# Shaping a nanobody against FliS

The target was the flagellar biosynthesis protein FliS from a Rhodobacterales bacterium.

Target sequence: MNISLARQHYTMTKENSVSNADQNAFAIKLAMEQLIKAMNGLMSDVPIEDKEQHFEIALTRIYLLQKCLDFKAGGELAKNLFRVYEHVRQEIIKSSTGAADAKNLENAIAYITLIYDGWSEITEKA

Starting nanobody, numbered sequentially along its chain: QVKLQESGGGLVQPGGSLRLSCASSVPLFLLKGVGWYRQAPGKQRELVAGIAFDGSTNYADSVKGRFTISRDDAKNTVFLQMNSLTTEDTAVYYCNAQRYGRGSIVDYWGQGTQVTVSS

Co-folded model of the target and the binder:
């Protein structure tokens, strides 16, 4: 994935673009971190009653990532990223009902991890 | 990409102790697990100790009871406390981190730190 184009998929307000750009980028990074943390919890061997918070956090964070996409600025790449996030969201939901294939959930984490690694390189500067 | 930096190696007498550290470039809770491997001259790299996301640990039989793996999430650092060292523990020790990849587990390795146990 082109990392520069991935960054363009998220909306920022014009009135606050300079000072809020770093805050918006940090908020997206944090959302991805909390999503990966929650999904790692879903994959762990802990009892199901200890996974309820992981489900809630994962669903909240993936929704935030989808809602922040800017389809006008990002075009087809934003649509593709939305489809990836929607696939991840579906696997999280399946996990909460016992319907998840462990390999599919592993792949979902891997997709978010790749996006996160690219985002982190942009936000931390080369 | 996960970057790992080991420290704490050195020269120690038999019966002594060392504490190895492995600093991670990413928060440890983003990883499936972290572990220590070692490689003595002319031998294959072997697992020494591992600690999973949920805190569960595993050890090679040769170090069980003498080595302890632990983690500090606030410092993004994993430790290996090595006690009652013998010359058989002489090796380059490597930190390893694991993430989920598509269809497989992905491993990341540090550069290694030398541990030498000698009189």
């Amino acid at each position: 994935m082109n990392i520069s184009l991935a960054r363009q998929h998220y909306t920022m307000t014009k009135e606050n673009s300079v000072s809020n750009a770093d805050q918006n980028a940090f908020a997206i990074k944090l959302a991805m971190e909390q999503l990966i943390k929650a999904m790692n919890g879903l994959m762990s061997d802990v009892p199901i009653e200890d996974k309820e918070q992981h489900f809630e956090i994962a669903l909240t964070r993936i929704y935030l990532l989808q809602k922040c996409l800017d389809f006008k600025a990002g075009g087809e790449l934003a649509k593709n990223l939305f489809r990836v996030y929607e696939h991840v969201r579906q696997e999280i939901i399946k996990s909460s009902t016992g319907a998840a294939d462990a390999k599919n959930l592993e792949n979902a984490i891997a997709y978010i991890t790749l996006i996160y690694d690219g985002w982190s390189e942009i936000t931390e500067k080369a | 990409q996960v970057k790992l930096q080991e420290s704490g190696g050195g020269l120690v007498q038999p019966g002594g102790s060392l504490r190895l550290s492995c600093a991670s470039s990413v928060p440890l809770f983003l990883l499936k697990g972290v572990g220590w491997y070692r490689q003595a001259p002319g031998k294959q790299r072997e697992l020494v100790a591992g600690i999973a996301f949920d805190g569960s640990t595993n050890y090679a039989d040769s170090v069980k009871g003498r080595f302890t793996i632990s983690r500090d999430d606030a410092k993004n650092t994993v430790f290996l406390q090595m006690n009652s060292l013998t010359t058989e523990d002489t090796a380059v020790y490597y930190c390893n981190a694991q993430r989920y990849g598509r269809g497989s587990i992905v491993d990341y390795w540090g550069q290694g730190t030398q541990v030498t146990v000698s009189s």

Every structure and binding outcome described here was computed, not measured.

## The loops facing target N40 to V46 and E106 to A110

The first variant carried L31S+Y100W. Binder L31 in CDR1 had grazed target N40, while Y100 in CDR3 had rested against target M43, E106 and I109. The variant scored far below the starting design and had no reliable binding pose. Tryptophan may have been too bulky, or serine too small to support CDR1, but their effects could not be separated.

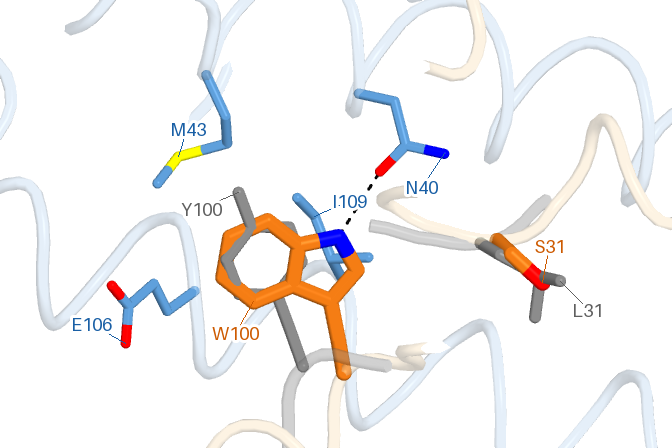
L31S+Y100W, with old side chains in gray, new ones in orange and target N40, M43, E106 and I109 in blue. Each close-up shows one of several predicted models, with close polar atoms joined by dashes; the text follows the consensus of the predictions, so the two can differ.

D54R reversed the charge of a CDR2 residue that had only brushed target S44, D45 and V46. The modelled interface improved, and this became the best design so far. The arginine lay against target S44 and V46, probably helped by its longer reach and by the removal of a negative charge near target D45.

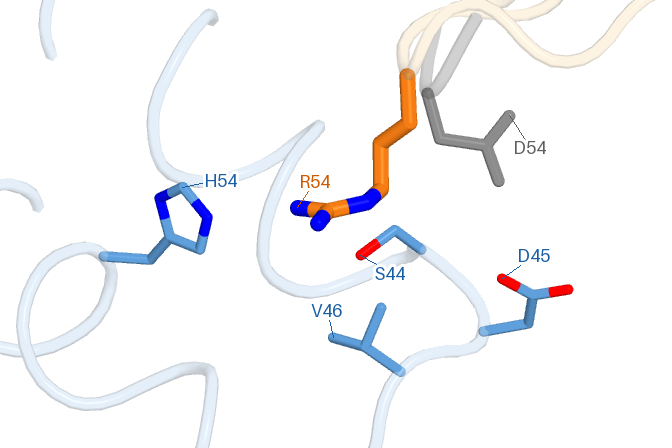
D54R beside target S44, D45, V46 and H54.

G101L added a side chain in CDR3, where glycine had skimmed target E106, N107 and A110. It was a much poorer predicted binder than the best design so far, with no dependable pose. The loop may have needed glycine's small size or backbone freedom.

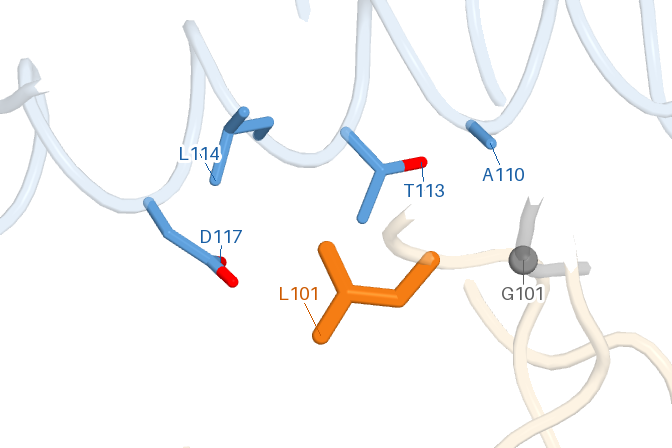
G101L with target A110, T113, L114 and D117.

L31I exchanged the CDR1 leucine at the fringe of target N40 for its isomer. The modelled interface deteriorated sharply, and the nanobody could not be placed with confidence. So faint a contact hardly explained this; branching nearer the backbone may have disturbed the loop.

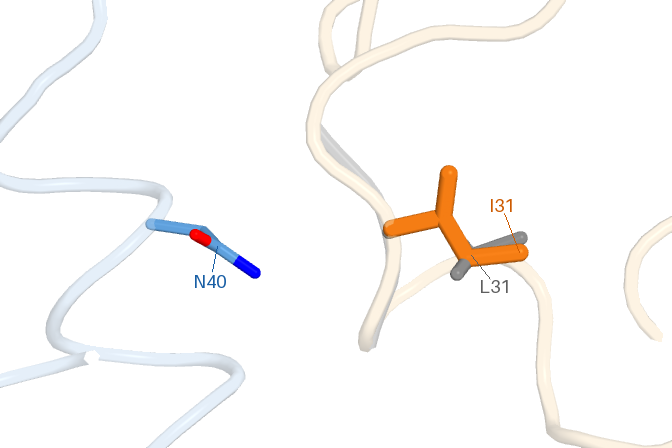
L31I next to target N40.

F53Y+R102N altered a CDR2 ring lying on target N40 and G41, and a CDR3 arginine lying on target Y111. The pair scored far below the best design so far, and its pose was uncertain. The added hydroxyl, the shorter asparagine or both could have been responsible.

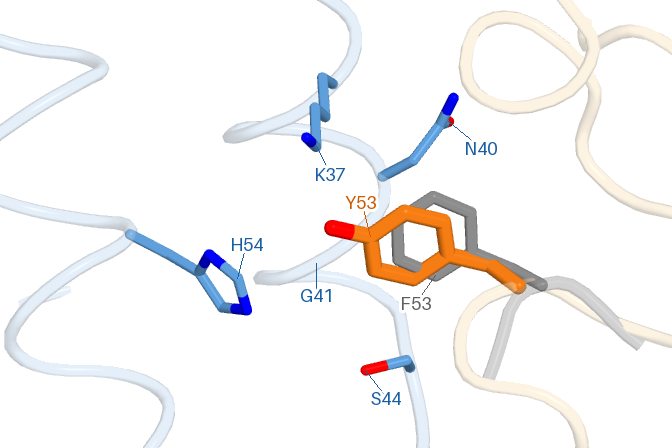
The F53Y edit of F53Y+R102N, with target K37, N40, G41, S44 and H54.

F53Y was then made alone, adding a hydroxyl to the ring over target N40 and G41. It gave a poorer predicted binder. The tyrosine met target K37 and N40, and binder R54 lost its contact with target S44, suggesting that the hydroxyl nudged CDR2 aside. The milder decline implied that R102N had added to the previous loss.

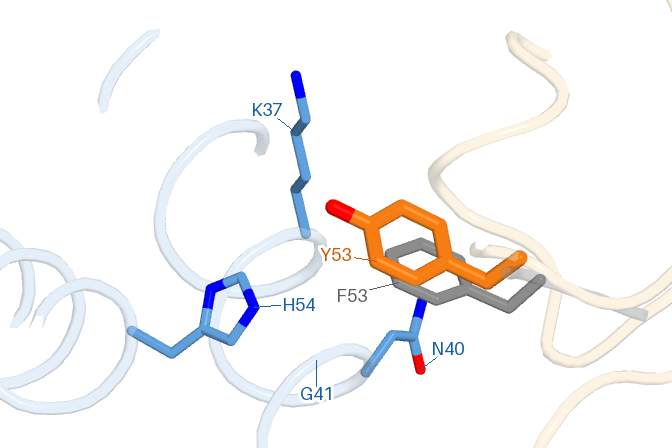
F53Y near target K37, N40, G41 and H54.

Y100K put a flexible, charged chain where the binder's ring had covered target M43, E106 and I109. The modelled interface deteriorated greatly, leaving no trustworthy pose. Any attraction to target E106 apparently could not replace aromatic packing on this partly hydrophobic patch.

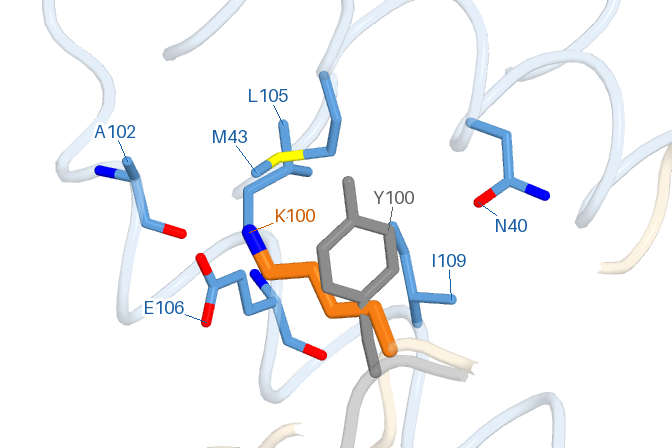
Y100K laid onto the earlier design's pose, with target M43, E106 and I109 among the residues drawn.

P27F+F53Q replaced a CDR1 proline lightly touching target E33 and Y116, along with the ring on target N40 and G41. This variant scored far below the best design so far and found no convincing pose. Losing proline's rigidity or phenylalanine's flat, nonpolar face could each have mattered.

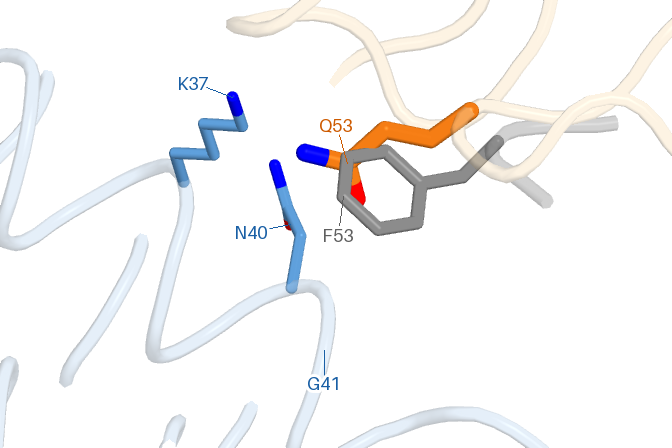
The F53Q edit of P27F+F53Q, with target K37, N40 and G41.

F53Y+R54K changed neighboring CDR2 residues, the first contacting target N40 and G41 and the second target S44 and V46. The result was a poorer predicted binder. Tyrosine touched target K37, N40 and G41, while lysine kept only V46. Since F53Y alone had also lost the S44 contact and declined, lysine's own effect was unclear.

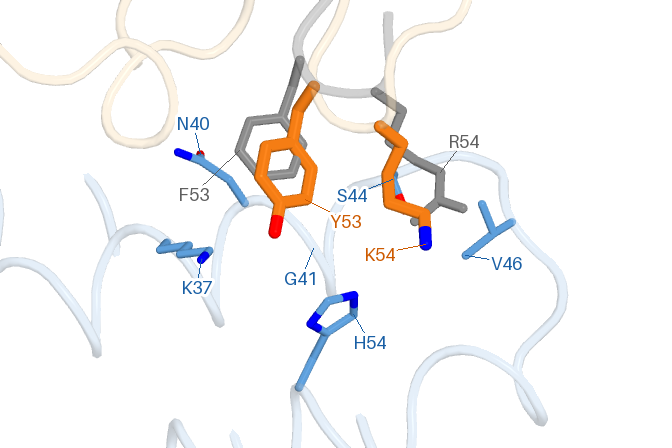
F53Y+R54K with target K37, N40, G41, S44 and V46.

G33S+R54D edited a CDR1 glycine with no lasting target contact and restored aspartate in place of the arginine on target S44 and V46. The modelled interface deteriorated. Serine likewise made no stable contact, and aspartate merely grazed target S44 and D45. This fitted the earlier gain from D54R, although G33S may have contributed.

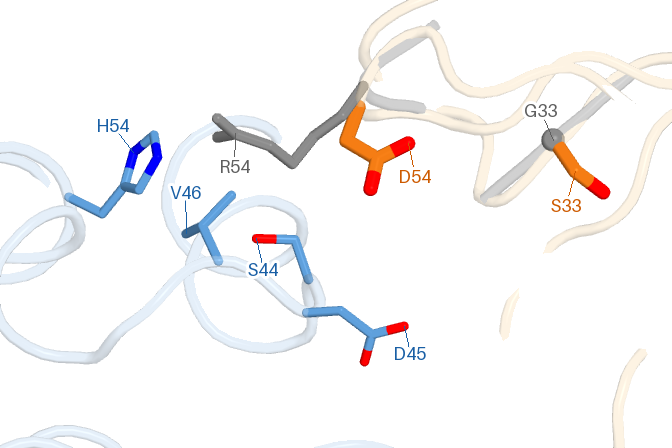
G33S+R54D with target S44, D45, V46 and H54.

## CDR1 and CDR3 around target T113 to D117

R99T shortened a CDR3 arginine that had leaned on target T113 and formed a salt bridge with target D117. The variant scored far below the best design so far, and no reliable pose emerged. Short, neutral threonine could not supply that salt bridge, which probably helped anchor the loop.

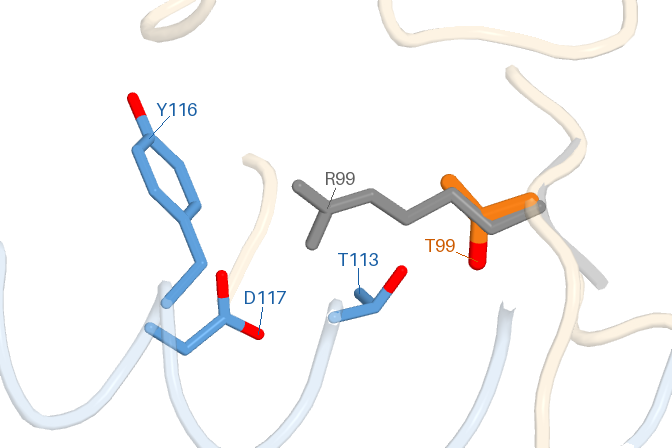
R99T laid onto the earlier design's pose, with target T113, Y116 and D117.

L30I+R102I edited CDR1 and CDR3 together. Binder L30 had sat against target E33, I36 and Y116, with a backbone hydrogen bond to target N40, while binder R102 had contacted target Y111. The pair made a better predicted binder and was carried forward with D54R.

Binder I30 kept the packing without the hydrogen bond, binder I102 spread over target N107, A110 and Y111, and binder P27 settled against target E33. Compact hydrophobic side chains may have fitted these helix surfaces more closely, but neither edit could be credited alone.

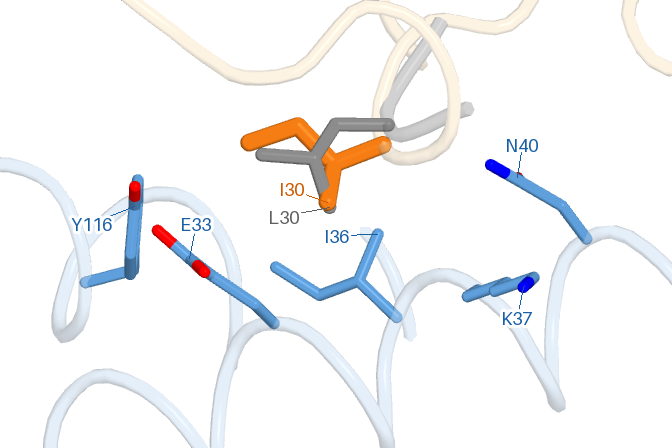
The L30I edit of L30I+R102I, with target E33, I36, K37, N40 and Y116.

I30P placed proline at the CDR1 position facing target E33, I36 and Y116. The modelled interface deteriorated severely. Proline touched target T113 instead, while binder F29 gained target I36 and Y116, and binder Y100 gained target A110. Binder Q1 lost its backbone hydrogen bond to target D117, and binder P27 and R99 parted from target E33 and T113, respectively. Proline's constrained backbone probably reshaped CDR1 and shifted the nanobody.

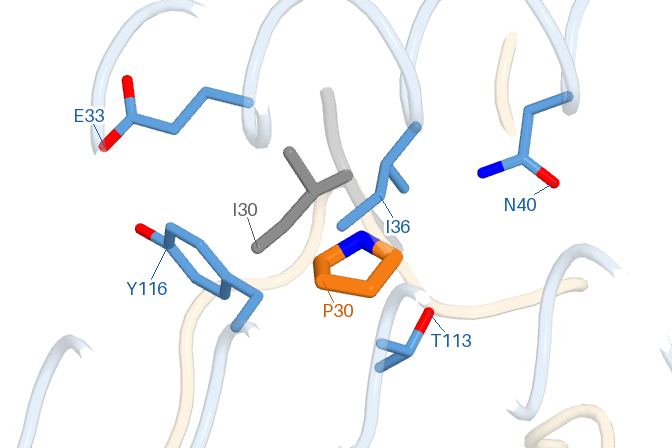
I30P among target E33, I36, N40, T113 and Y116.

## The aromatic positions over target I109 and K37

Y100F removed the hydroxyl from the CDR3 ring on target M43, E106 and I109. It scored below the best design so far. Phenylalanine retained target E106 and I109 but not M43, suggesting that the hydroxyl added useful reach or helped position the ring.

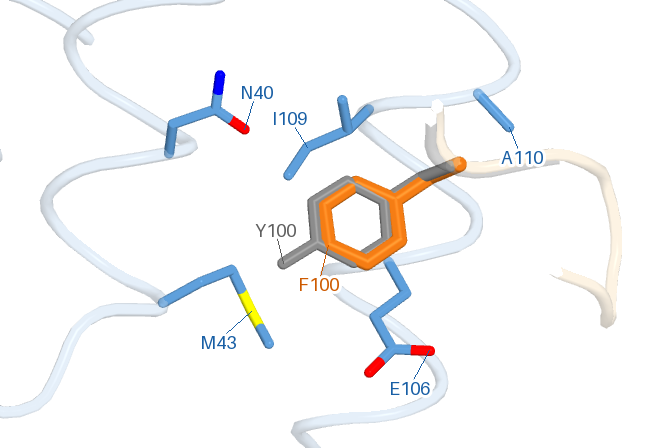
Y100F with target N40, M43, E106, I109 and A110.

K32W+Y100R replaced a CDR1 lysine that had no regular target partner and the tyrosine on target M43, E106 and I109. This was a much poorer predicted binder. Yet tryptophan reached target N40 and M43, and arginine kept tyrosine's partners while adding a salt bridge to target E106. A backbone hydrogen bond to target N40 also moved from binder F29 to I30. The contacts did not readily explain so large a decline.

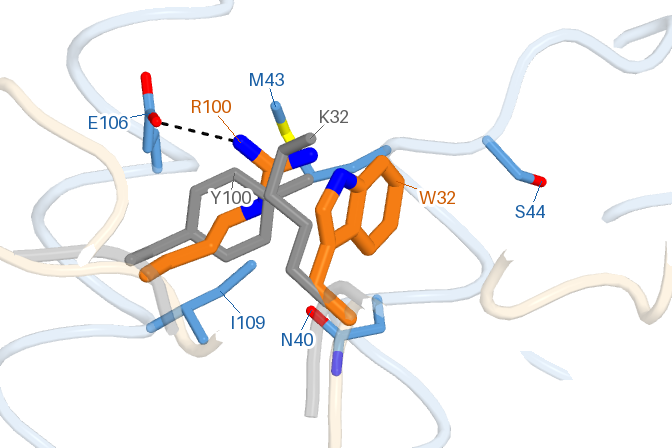
K32W+Y100R with target N40, M43, S44, E106 and I109.

F29Y added a hydroxyl to a CDR1 residue whose ring lay against target E33 and K37 and whose backbone hydrogen-bonded to target N40. The modelled interface improved, and the edit was kept. The contacts were unchanged and offered no direct explanation, though a more polar ring may have suited these charged neighbors.

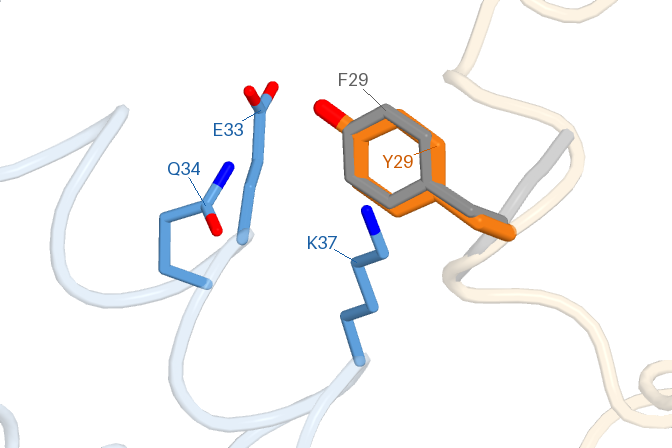
F29Y beside target E33, Q34 and K37.

## The whole interface

The best design overall carried F29Y+L30I+D54R+R102I. It was a far better predicted binder than the starting nanobody, and its interface was modelled with confidence.

Final sequence: QVKLQESGGGLVQPGGSLRLSCASSVPLYILKGVGWYRQAPGKQRELVAGIAFRGSTNYADSVKGRFTISRDDAKNTVFLQMNSLTTEDTAVYYCNAQRYGIGSIVDYWGQGTQVTVSS

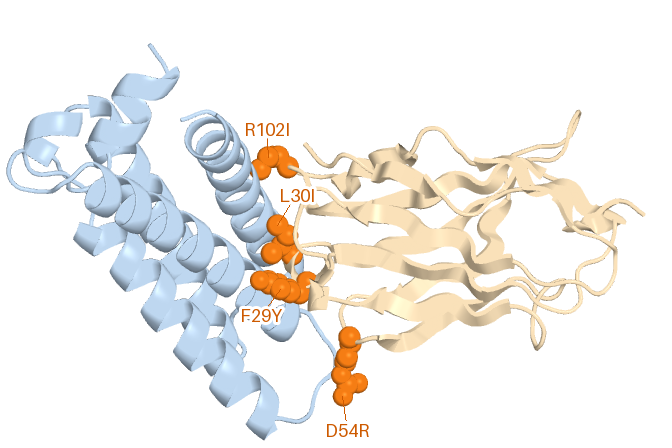
The final complex, with the target in pale blue, the binder in pale orange and side chains that differ from the start as orange spheres.

In CDR1, the predictions favored tyrosine at position 29 against target E33 and K37, and an aliphatic side chain at 30 against target E33, I36 and Y116. In CDR2, they favored phenylalanine at 53 over target K37, N40 and G41, and a long, positive arginine at 54 beside target S44 and V46.

In CDR3, they favored arginine at 99 for its salt bridge to target D117, and tyrosine at 100 on target E106 and I109, although its M43 contact did not persist in the final model. Hydrophobic isoleucine at 102, tested only alongside L30I, covered target A110 and Y111. Backbone hydrogen bonds linked binder Q1, Y29 and G103 to target D117, N40 and N107, respectively.

The predictions argued against proline at binder position 30, tyrosine at 53, aspartate at 54, threonine at 99, and lysine or phenylalanine at 100. They also favored preserving binder L31 and G101, which hardly met the target but may have held the contacting loops in shape.